# Mutating a minibinder against a cupin domain protein

A tryptophan near the end of the target's chain was the most distinctive residue of this site, surrounded by side chains from two strands and a helix of a 76-residue minibinder. The target was a cupin domain protein from Pseudomonadota. All structures, and all judgments of whether a mutation helped or hurt binding, were computed rather than measured.

Target sequence: MEKIIIENLKKHAINADGSARAGFIHTAHCTIAFWNLEKGAVIPCHWHVHEACPIIIKGRLKLRVGDVTHVLGDGQCAVIASNVEHEALALEACEILEIYSPVREDYQQLDFRKVAWDVVAET

Starting binder: PKRFRLTEPGWVVLMTIDRDPARGIVRISAIVTHTDRSGIPTRWRLELIKPAAEADRAEADPARYADELVAMTGLN

Structure prediction before any mutation:
């Protein structure tokens, strides 16, 4: 068993302006994310197979899951079912513990590089 | 509205470009899909609101706007 110091985790900017940053621990079955969001940070509408459980350590997060919106504060959490659309807005600076299952392999692969687009106009 | 399908390894962008001259804007909306190395997709519903002056550029060079949309995902 290896000791992990959360403060030493490499932090990744997860959105374009760097206002949402996270460190990750990947286990055999789960990804655990330690988020820091600046006030006004936006996590755009998305969905994925992974069930997610954001837990607000500090701050206020406006979270929409499907058609339901809550403001989550300190010590509050939500469970986001597999493939349900969700989006969030940090109403204050937030510290968030988030658990995903299964593992978010996409977050393990954050240095992936893309190539030129193949573009097809459609009618 | 003009529609584009943009692909590269691991990414699909289904883009719609809607001009709205009454509001002085062009709306670029997309479903963006990333598929990881295990074949698991993540999808985003994204929107860019740009000045109407950019509408011709968006229709002529949608790849530039696809890059901006992908940057919003954080998985680039």
């Amino acid at each position: 068993m290896e000791k992990i110091i959360i403060e030493n985790l490499k932090k990744h900017a997860i959105n374009a302006d760097g206002s949402a940053r996270a460190g990750f621990i990947h286990t055999a079955h789960c990804t655990i994310a330690f988020w820091n969001l600046e006030k006004g940070a936006v996590i755009p509408c998305h969905w994925h197979v992974h069930e997610a459980c954001p837990i607000i350590i500090k701050g206020r997060l406006k979270l929409r899951v499907g058609d339901v919106t809550h403001v989550l504060g300190d010590g509050q959490c939500a469970v986001i079912a597999s493939n349900v659309e969700h989006e969030a807005l940090a109403l204050e600076a937030c510290e968030i513990l988030e658990i995903y299952s299964p593992v978010r392999e996409d977050y393990q692969q954050l240095d992936f590089r893309k190539v030129a687009w193949d573009v097809v106009a459609e009618t | 509205p003009k529609r584009f399908r943009l692909t590269e390894p691991g990414w699909v962008v289904l883009m719609t470009i809607d001009r709205d001259p009454a509001r002085g804007i062009v709306r670029i909306s997309a479903i963006v899909t990333h598929t990881d190395r295990s074949g698991i997709p993540t999808r985003w519903r994204l929107e860019l609101i740009k000045p109407a002056a950019e509408a011709d550029r968006a229709e002529a060079d949608p790849a530039r706007y696809a890059d901006e949309l992908v940057a919003m995902t954080g998985l680039n």

That tryptophan was W117. Just beyond it, binder strand 1 paired with target D118, V120 and E122. Binder strand 4 paired with target C45 and W47, while the preceding turn faced the target's acidic E105 and D106. Each step began from the best design so far.

## Step 1: F4Y/R37N/R45M

Binder F4 touched target A121, R37 touched Q109, and R45 paired with C45 and salt-bridged E85. For predicted binding, the triple mutation was very harmful. No reliable pose emerged. Losing the salt bridge was a plausible cause, although the other mutations could have contributed.

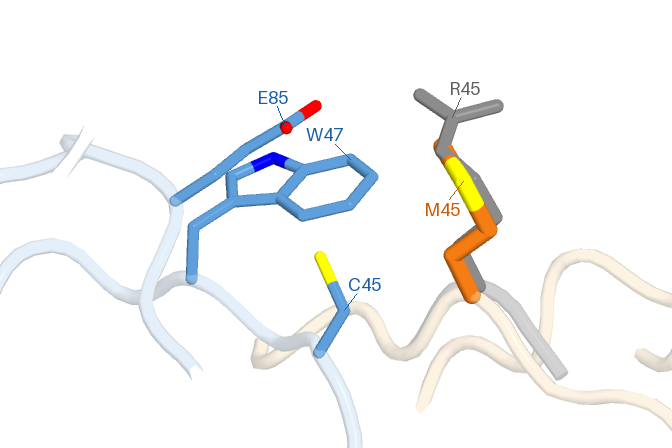
R45M near target C45, W47 and E85, with the old side chain gray, the new one orange and target residues blue. Each close-up shows one of several predicted models, with close polar atoms joined by dashes; the description keeps to bonds found in a majority of the models.

## Step 2: D36T

Binder D36, on strand 3, lay against target D106 and near the like-charged E105. With threonine there, the expected result was essentially unchanged binding, and D36 stayed. T36 hydrogen-bonded to E105 and touched both acids, so relieving the repulsion apparently bought little.

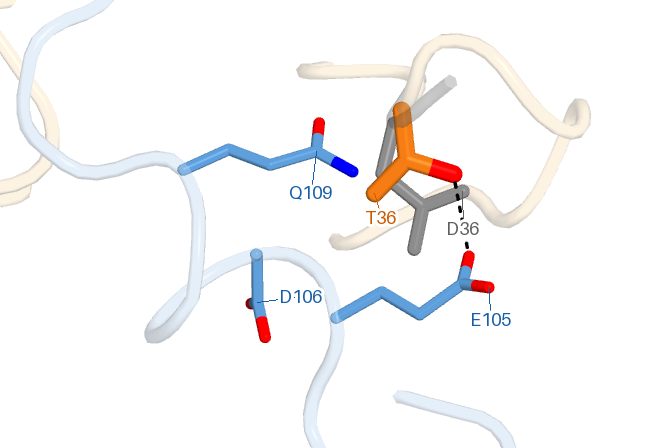
D36T beside target E105, D106 and Q109.

## Step 3: E8N/R43Q/W44Y

Binder E8 hydrogen-bonded to the target's V115 backbone and touched W117, while R43 paired with W47 and W44 rested on H46. Modelled engagement fell. The replacements kept those contacts, and Q43 added a hydrogen bond to W47, but binder T42 and L75 lost contacts with target D106, perhaps through a shift in seating.

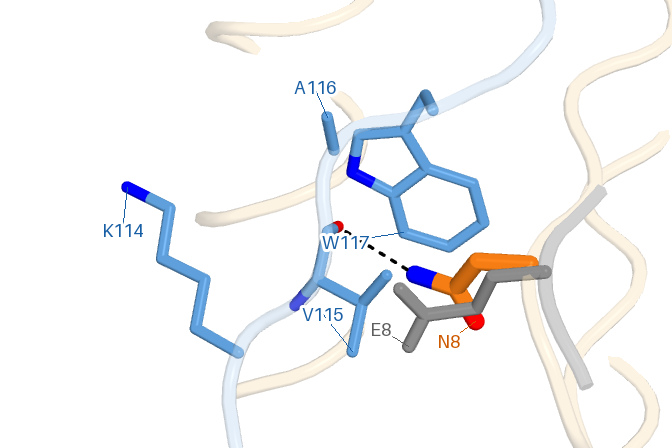
E8N beside target K114 through W117.

## Step 4: D36N/R37E

Binder D36 faced the target's acidic pair, and R37 leaned on Q109. Of the two designs, the best so far was the better predicted binder. N36 hydrogen-bonded to E105, but E37 only grazed Q109. Since removing the charge at 36 had been tolerated, the new glutamate was the likelier problem.

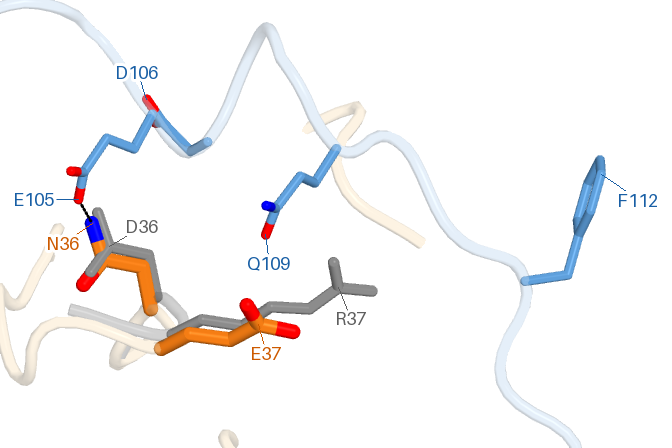
D36N/R37E near target E105, D106, Q109 and F112.

## Step 5: E8R/A53S

Binder E8 contacted target V115 and W117, whereas A53, in helix 1, had no lasting contact. The pair was beneficial for predicted binding and was carried forward. R8 kept the glutamate's contacts, S53 stayed uninvolved, and binder N76 gained a hydrogen bond to the target's D111 backbone. These contacts did not reveal which mutation helped.

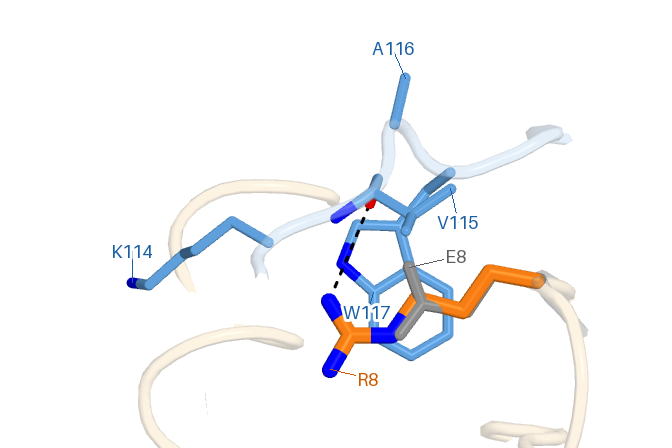
E8R beside target K114 through W117.

## Step 6: G10Y

Binder G10, in the loop after strand 1, had no steady partner. Tyrosine there brought a predicted loss of binding. Y10 only brushed target Q109 and D111, and despite gains by binder P9 and G74, R8 lost its hold on target V115. The ring may have unsettled the neighboring arginine.

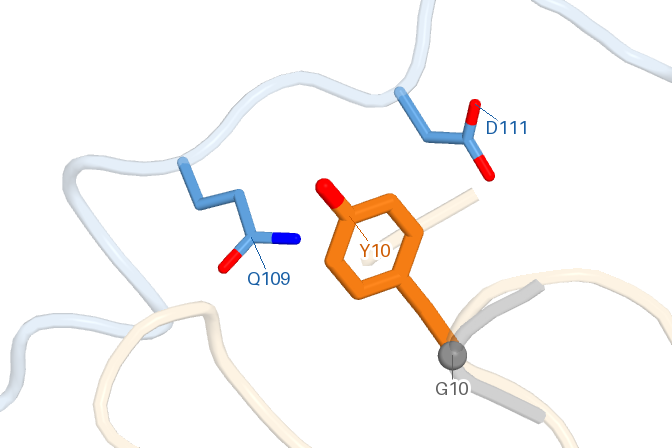
G10Y near target Q109 and D111.

## Step 7: R8M/R45V

Binder R8 contacted target V115 and W117, and R45 bridged to E85. Computed engagement dropped sharply. The variant could not be placed with confidence, and the missing R45 salt bridge was again a suspect.

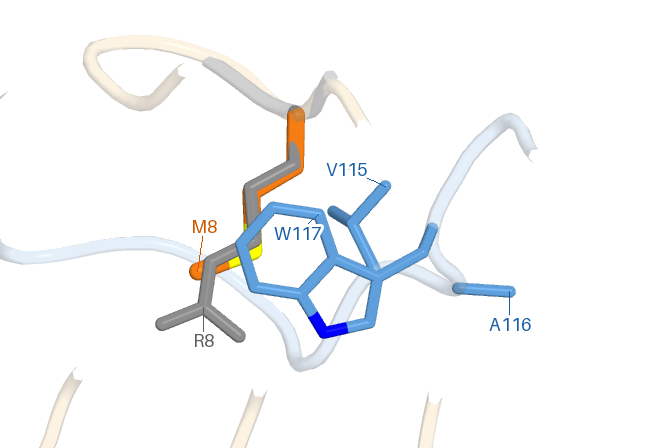
R8M beside target V115, A116 and W117.

## Step 8: R43I/R45Y/A71M

Binder R43 and R45 paired with target W47 and C45, while A71, in helix 2, skimmed N15 and A16. The prediction favored the best design so far by a wide margin. Once more the pose was uncertain. All three such variants had lost R45, which implicated it without isolating it.

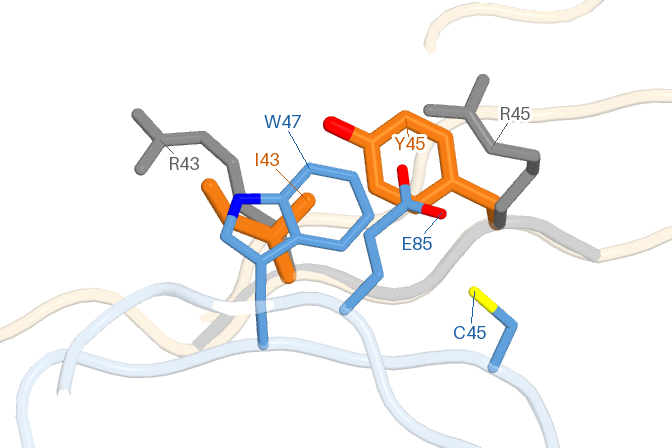
R45Y and R43I, laid onto the earlier design's pose, near target C45, W47 and E85.

## Step 9: L75F

Binder L75 nestled against target D106 and Y107. Phenylalanine was harmful to predicted binding. F75 additionally reached target L110, but binder N76 lost its bond to D111 and R8 its packing against V115. The larger ring may have displaced the binder's tail.

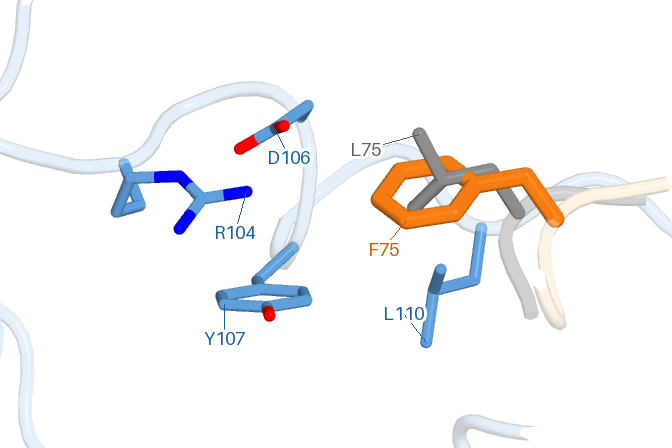
L75F among target R104, D106, Y107 and L110.

## Step 10: F4W/R8A/H34R

Binder F4 touched target A121, R8 bonded to the V115 backbone, and H34 scarcely reached D106. Together the mutations improved expected binding, and all were kept. W4 spanned target V119 and A121, A8 packed against V115 and W117 without the hydrogen bond, and R34 bonded to the Q109 backbone. Broader packing and longer reach may have outweighed the lost bonds, which included binder N76's to D111.

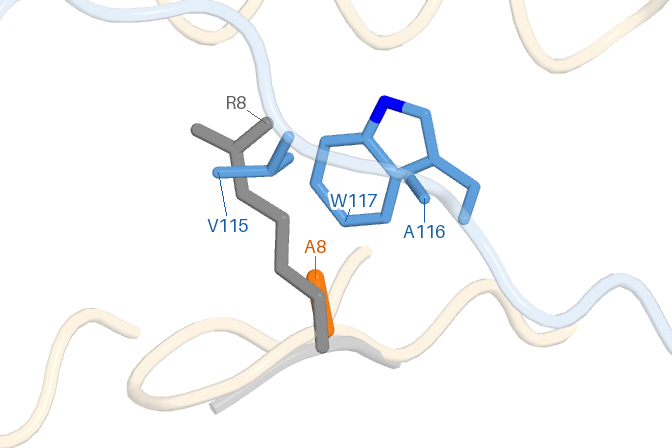
R8A beside target V115, A116 and W117.

## Step 11: R3L/R43K/A63M

Binder R3 and R43 paired with target E122 and W47, and A63 touched W117. Modelled engagement was comparable, so nothing was adopted. L3 paired with target T123 instead, K43 held W47, and M63 also reached V120. Binder K2 gained a salt bridge to E122 while R5 lost its pairing with V120, suggesting an even trade.

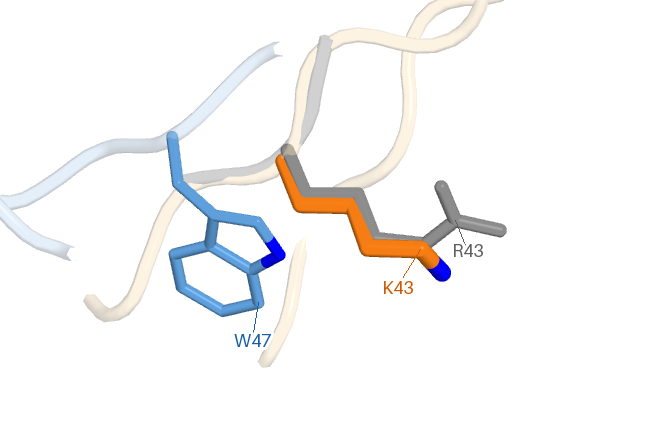
R43K against target W47.

## Step 12: L14A/R34H

Binder L14, on strand 2, made no regular target contact, while R34 bonded to target Q109. Of the two designs, the variant was the weaker predicted binder. H34 lost that bond and merely grazed D106, although trimming L14 might also have loosened the binder's fold.

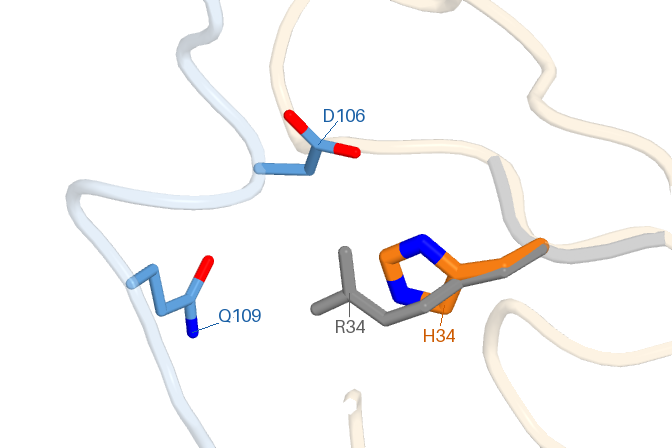
R34H near target D106 and Q109.

## Step 13: R34N/D67R

Binder R34 held the target's Q109 backbone, and D67 salt-bridged K114 and hydrogen-bonded to W117. The pair was severely harmful in the prediction. All those bonds vanished, as did binder R37's bond to Q109. Replacing an acid with arginine near K114 probably hurt, though N34 may have shared the blame.

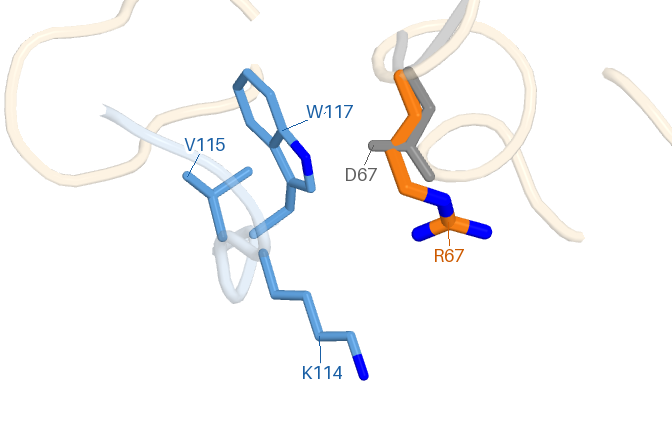
D67R near target K114, V115 and W117.

## Step 14: N76Q

The binder's terminal N76 touched target I43 and made backbone hydrogen bonds to R104 and Y107. With glutamine, binding was expected to stay about the same, and N76 remained. Q76 only skimmed target I14 and L110, suggesting that the terminal contacts were dispensable.

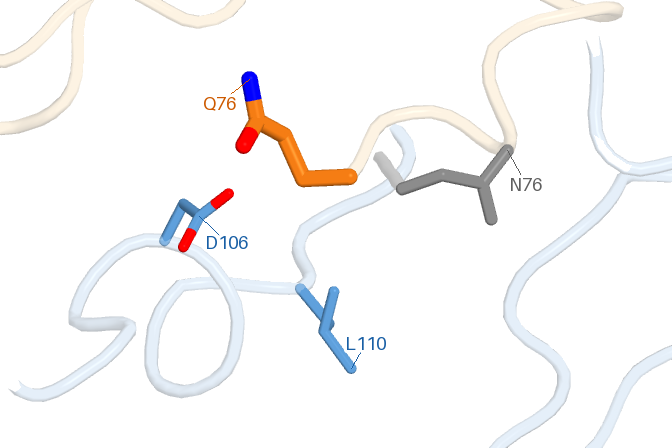
N76Q near target D106 and L110, with the old binder laid onto the new pose.

## Step 15: I40N

Binder I40, on strand 4, lightly touched target V49 and H50. Computed engagement fell steeply. N40 packed against V49, but binder R34 and R37 lost their bonds to target Q109. Isoleucine, which favors strands, may have been bracing the adjacent turn.

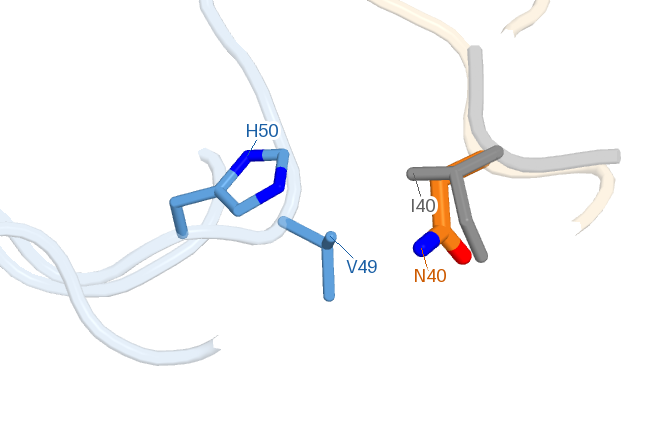
I40N beside target V49 and H50.

## Step 16: G10Y

Binder G10 still lacked a steady partner, now in a design carrying W4, A8 and R34. Of the two, the variant was the better predicted binder, and it was carried forward. Y10 packed against target F112, while binder W11 bonded to the F112 backbone and touched F112 and K114. This aromatic cluster apparently outweighed hydrogen bonds lost by binder R34 and T42. Perhaps A8 left room that R8 had denied in step 6, though positions 4 and 34 also differed.

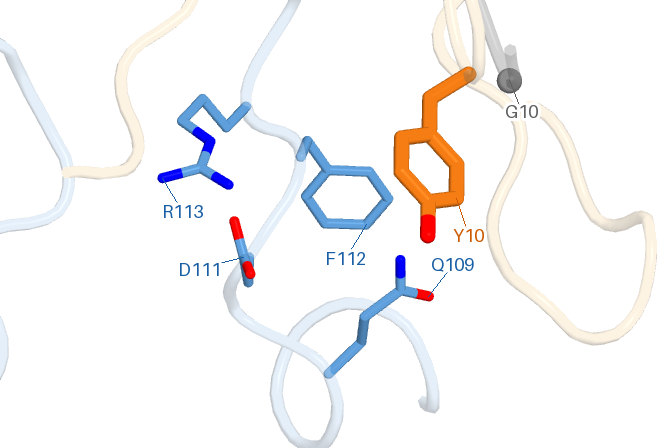
G10Y near target Q109, D111, F112 and R113.

## Step 17: Y10L

Binder Y10 rested on target F112. Leucine was inconsequential for predicted binding, and tyrosine stayed. L10 also packed against F112, suggesting that hydrophobic contact mattered more than the ring or its hydroxyl.

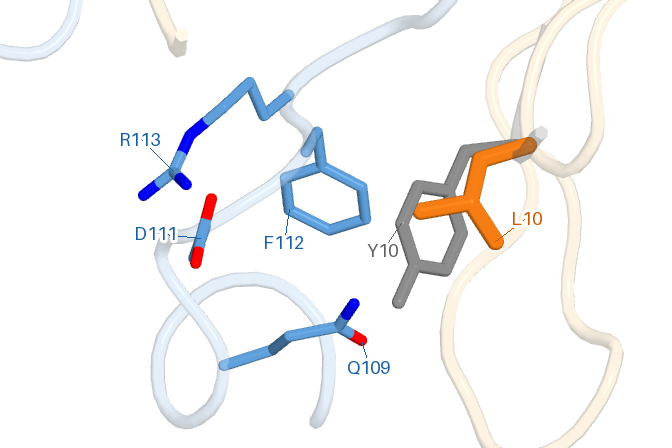
Y10L near target Q109, D111, F112 and R113.

## Step 18: D36L/W44K

Binder D36 now bonded to the target's D106 backbone and touched F112, while W44 covered H46. Taking on both mutations meant a large predicted loss of binding. No dependable pose remained to explain it, but leucine's side chain could not hydrogen-bond, and lysine lacked tryptophan's broad face.

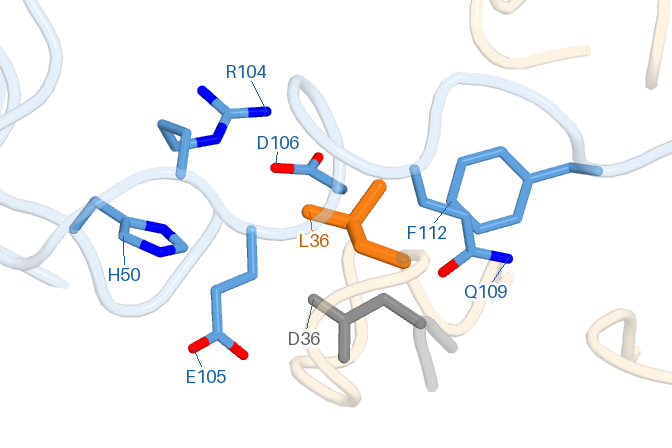
D36L, laid onto the earlier design's pose, near target E105, D106, Q109 and F112.

## The design with F4W/E8A/G10Y/H34R/A53S

The best design overall came from step 16. It was predicted to bind far better than the start, with a confidently modelled interface.

Final binder: PKRWRLTAPYWVVLMTIDRDPARGIVRISAIVTRTDRSGIPTRWRLELIKPASEADRAEADPARYADELVAMTGLN

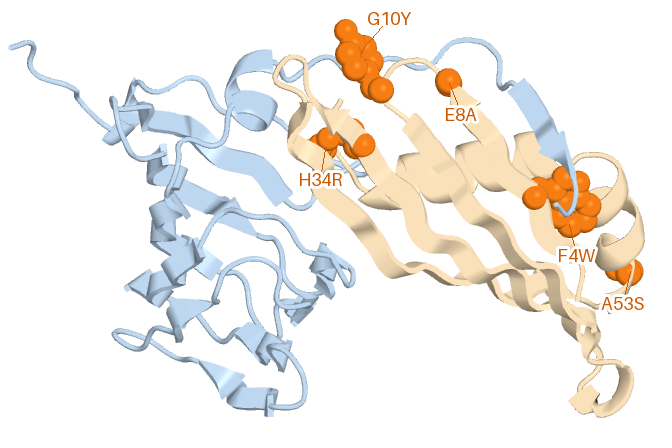
The final complex, with the target pale blue, the binder pale orange and side chains that differ from the start as orange spheres.

## What this target wanted

The predictions favored backbone pairing at two sites, through binder positions 3, 5 and 7 and positions 43 and 45. Around target W117, they favored a nonpolar pocket of binder L6, A8, W11, V13, A63, A66 and V70, edged by an acid at 67. The best design also offered tryptophans at 4 and 44 for target A121 and H46, and arginines at 34 and 45 for D106 and E85. Tyrosine or leucine at 10 suited target F112, although tyrosine helped only after F4W/R8A/H34R.

The clearest things to avoid were asparagine in place of binder I40 and, less severely, phenylalanine at 75. The predictions also disfavored every variant that replaced binder R34, R37, W44, R45 or D67, though each of these was changed only alongside other mutations.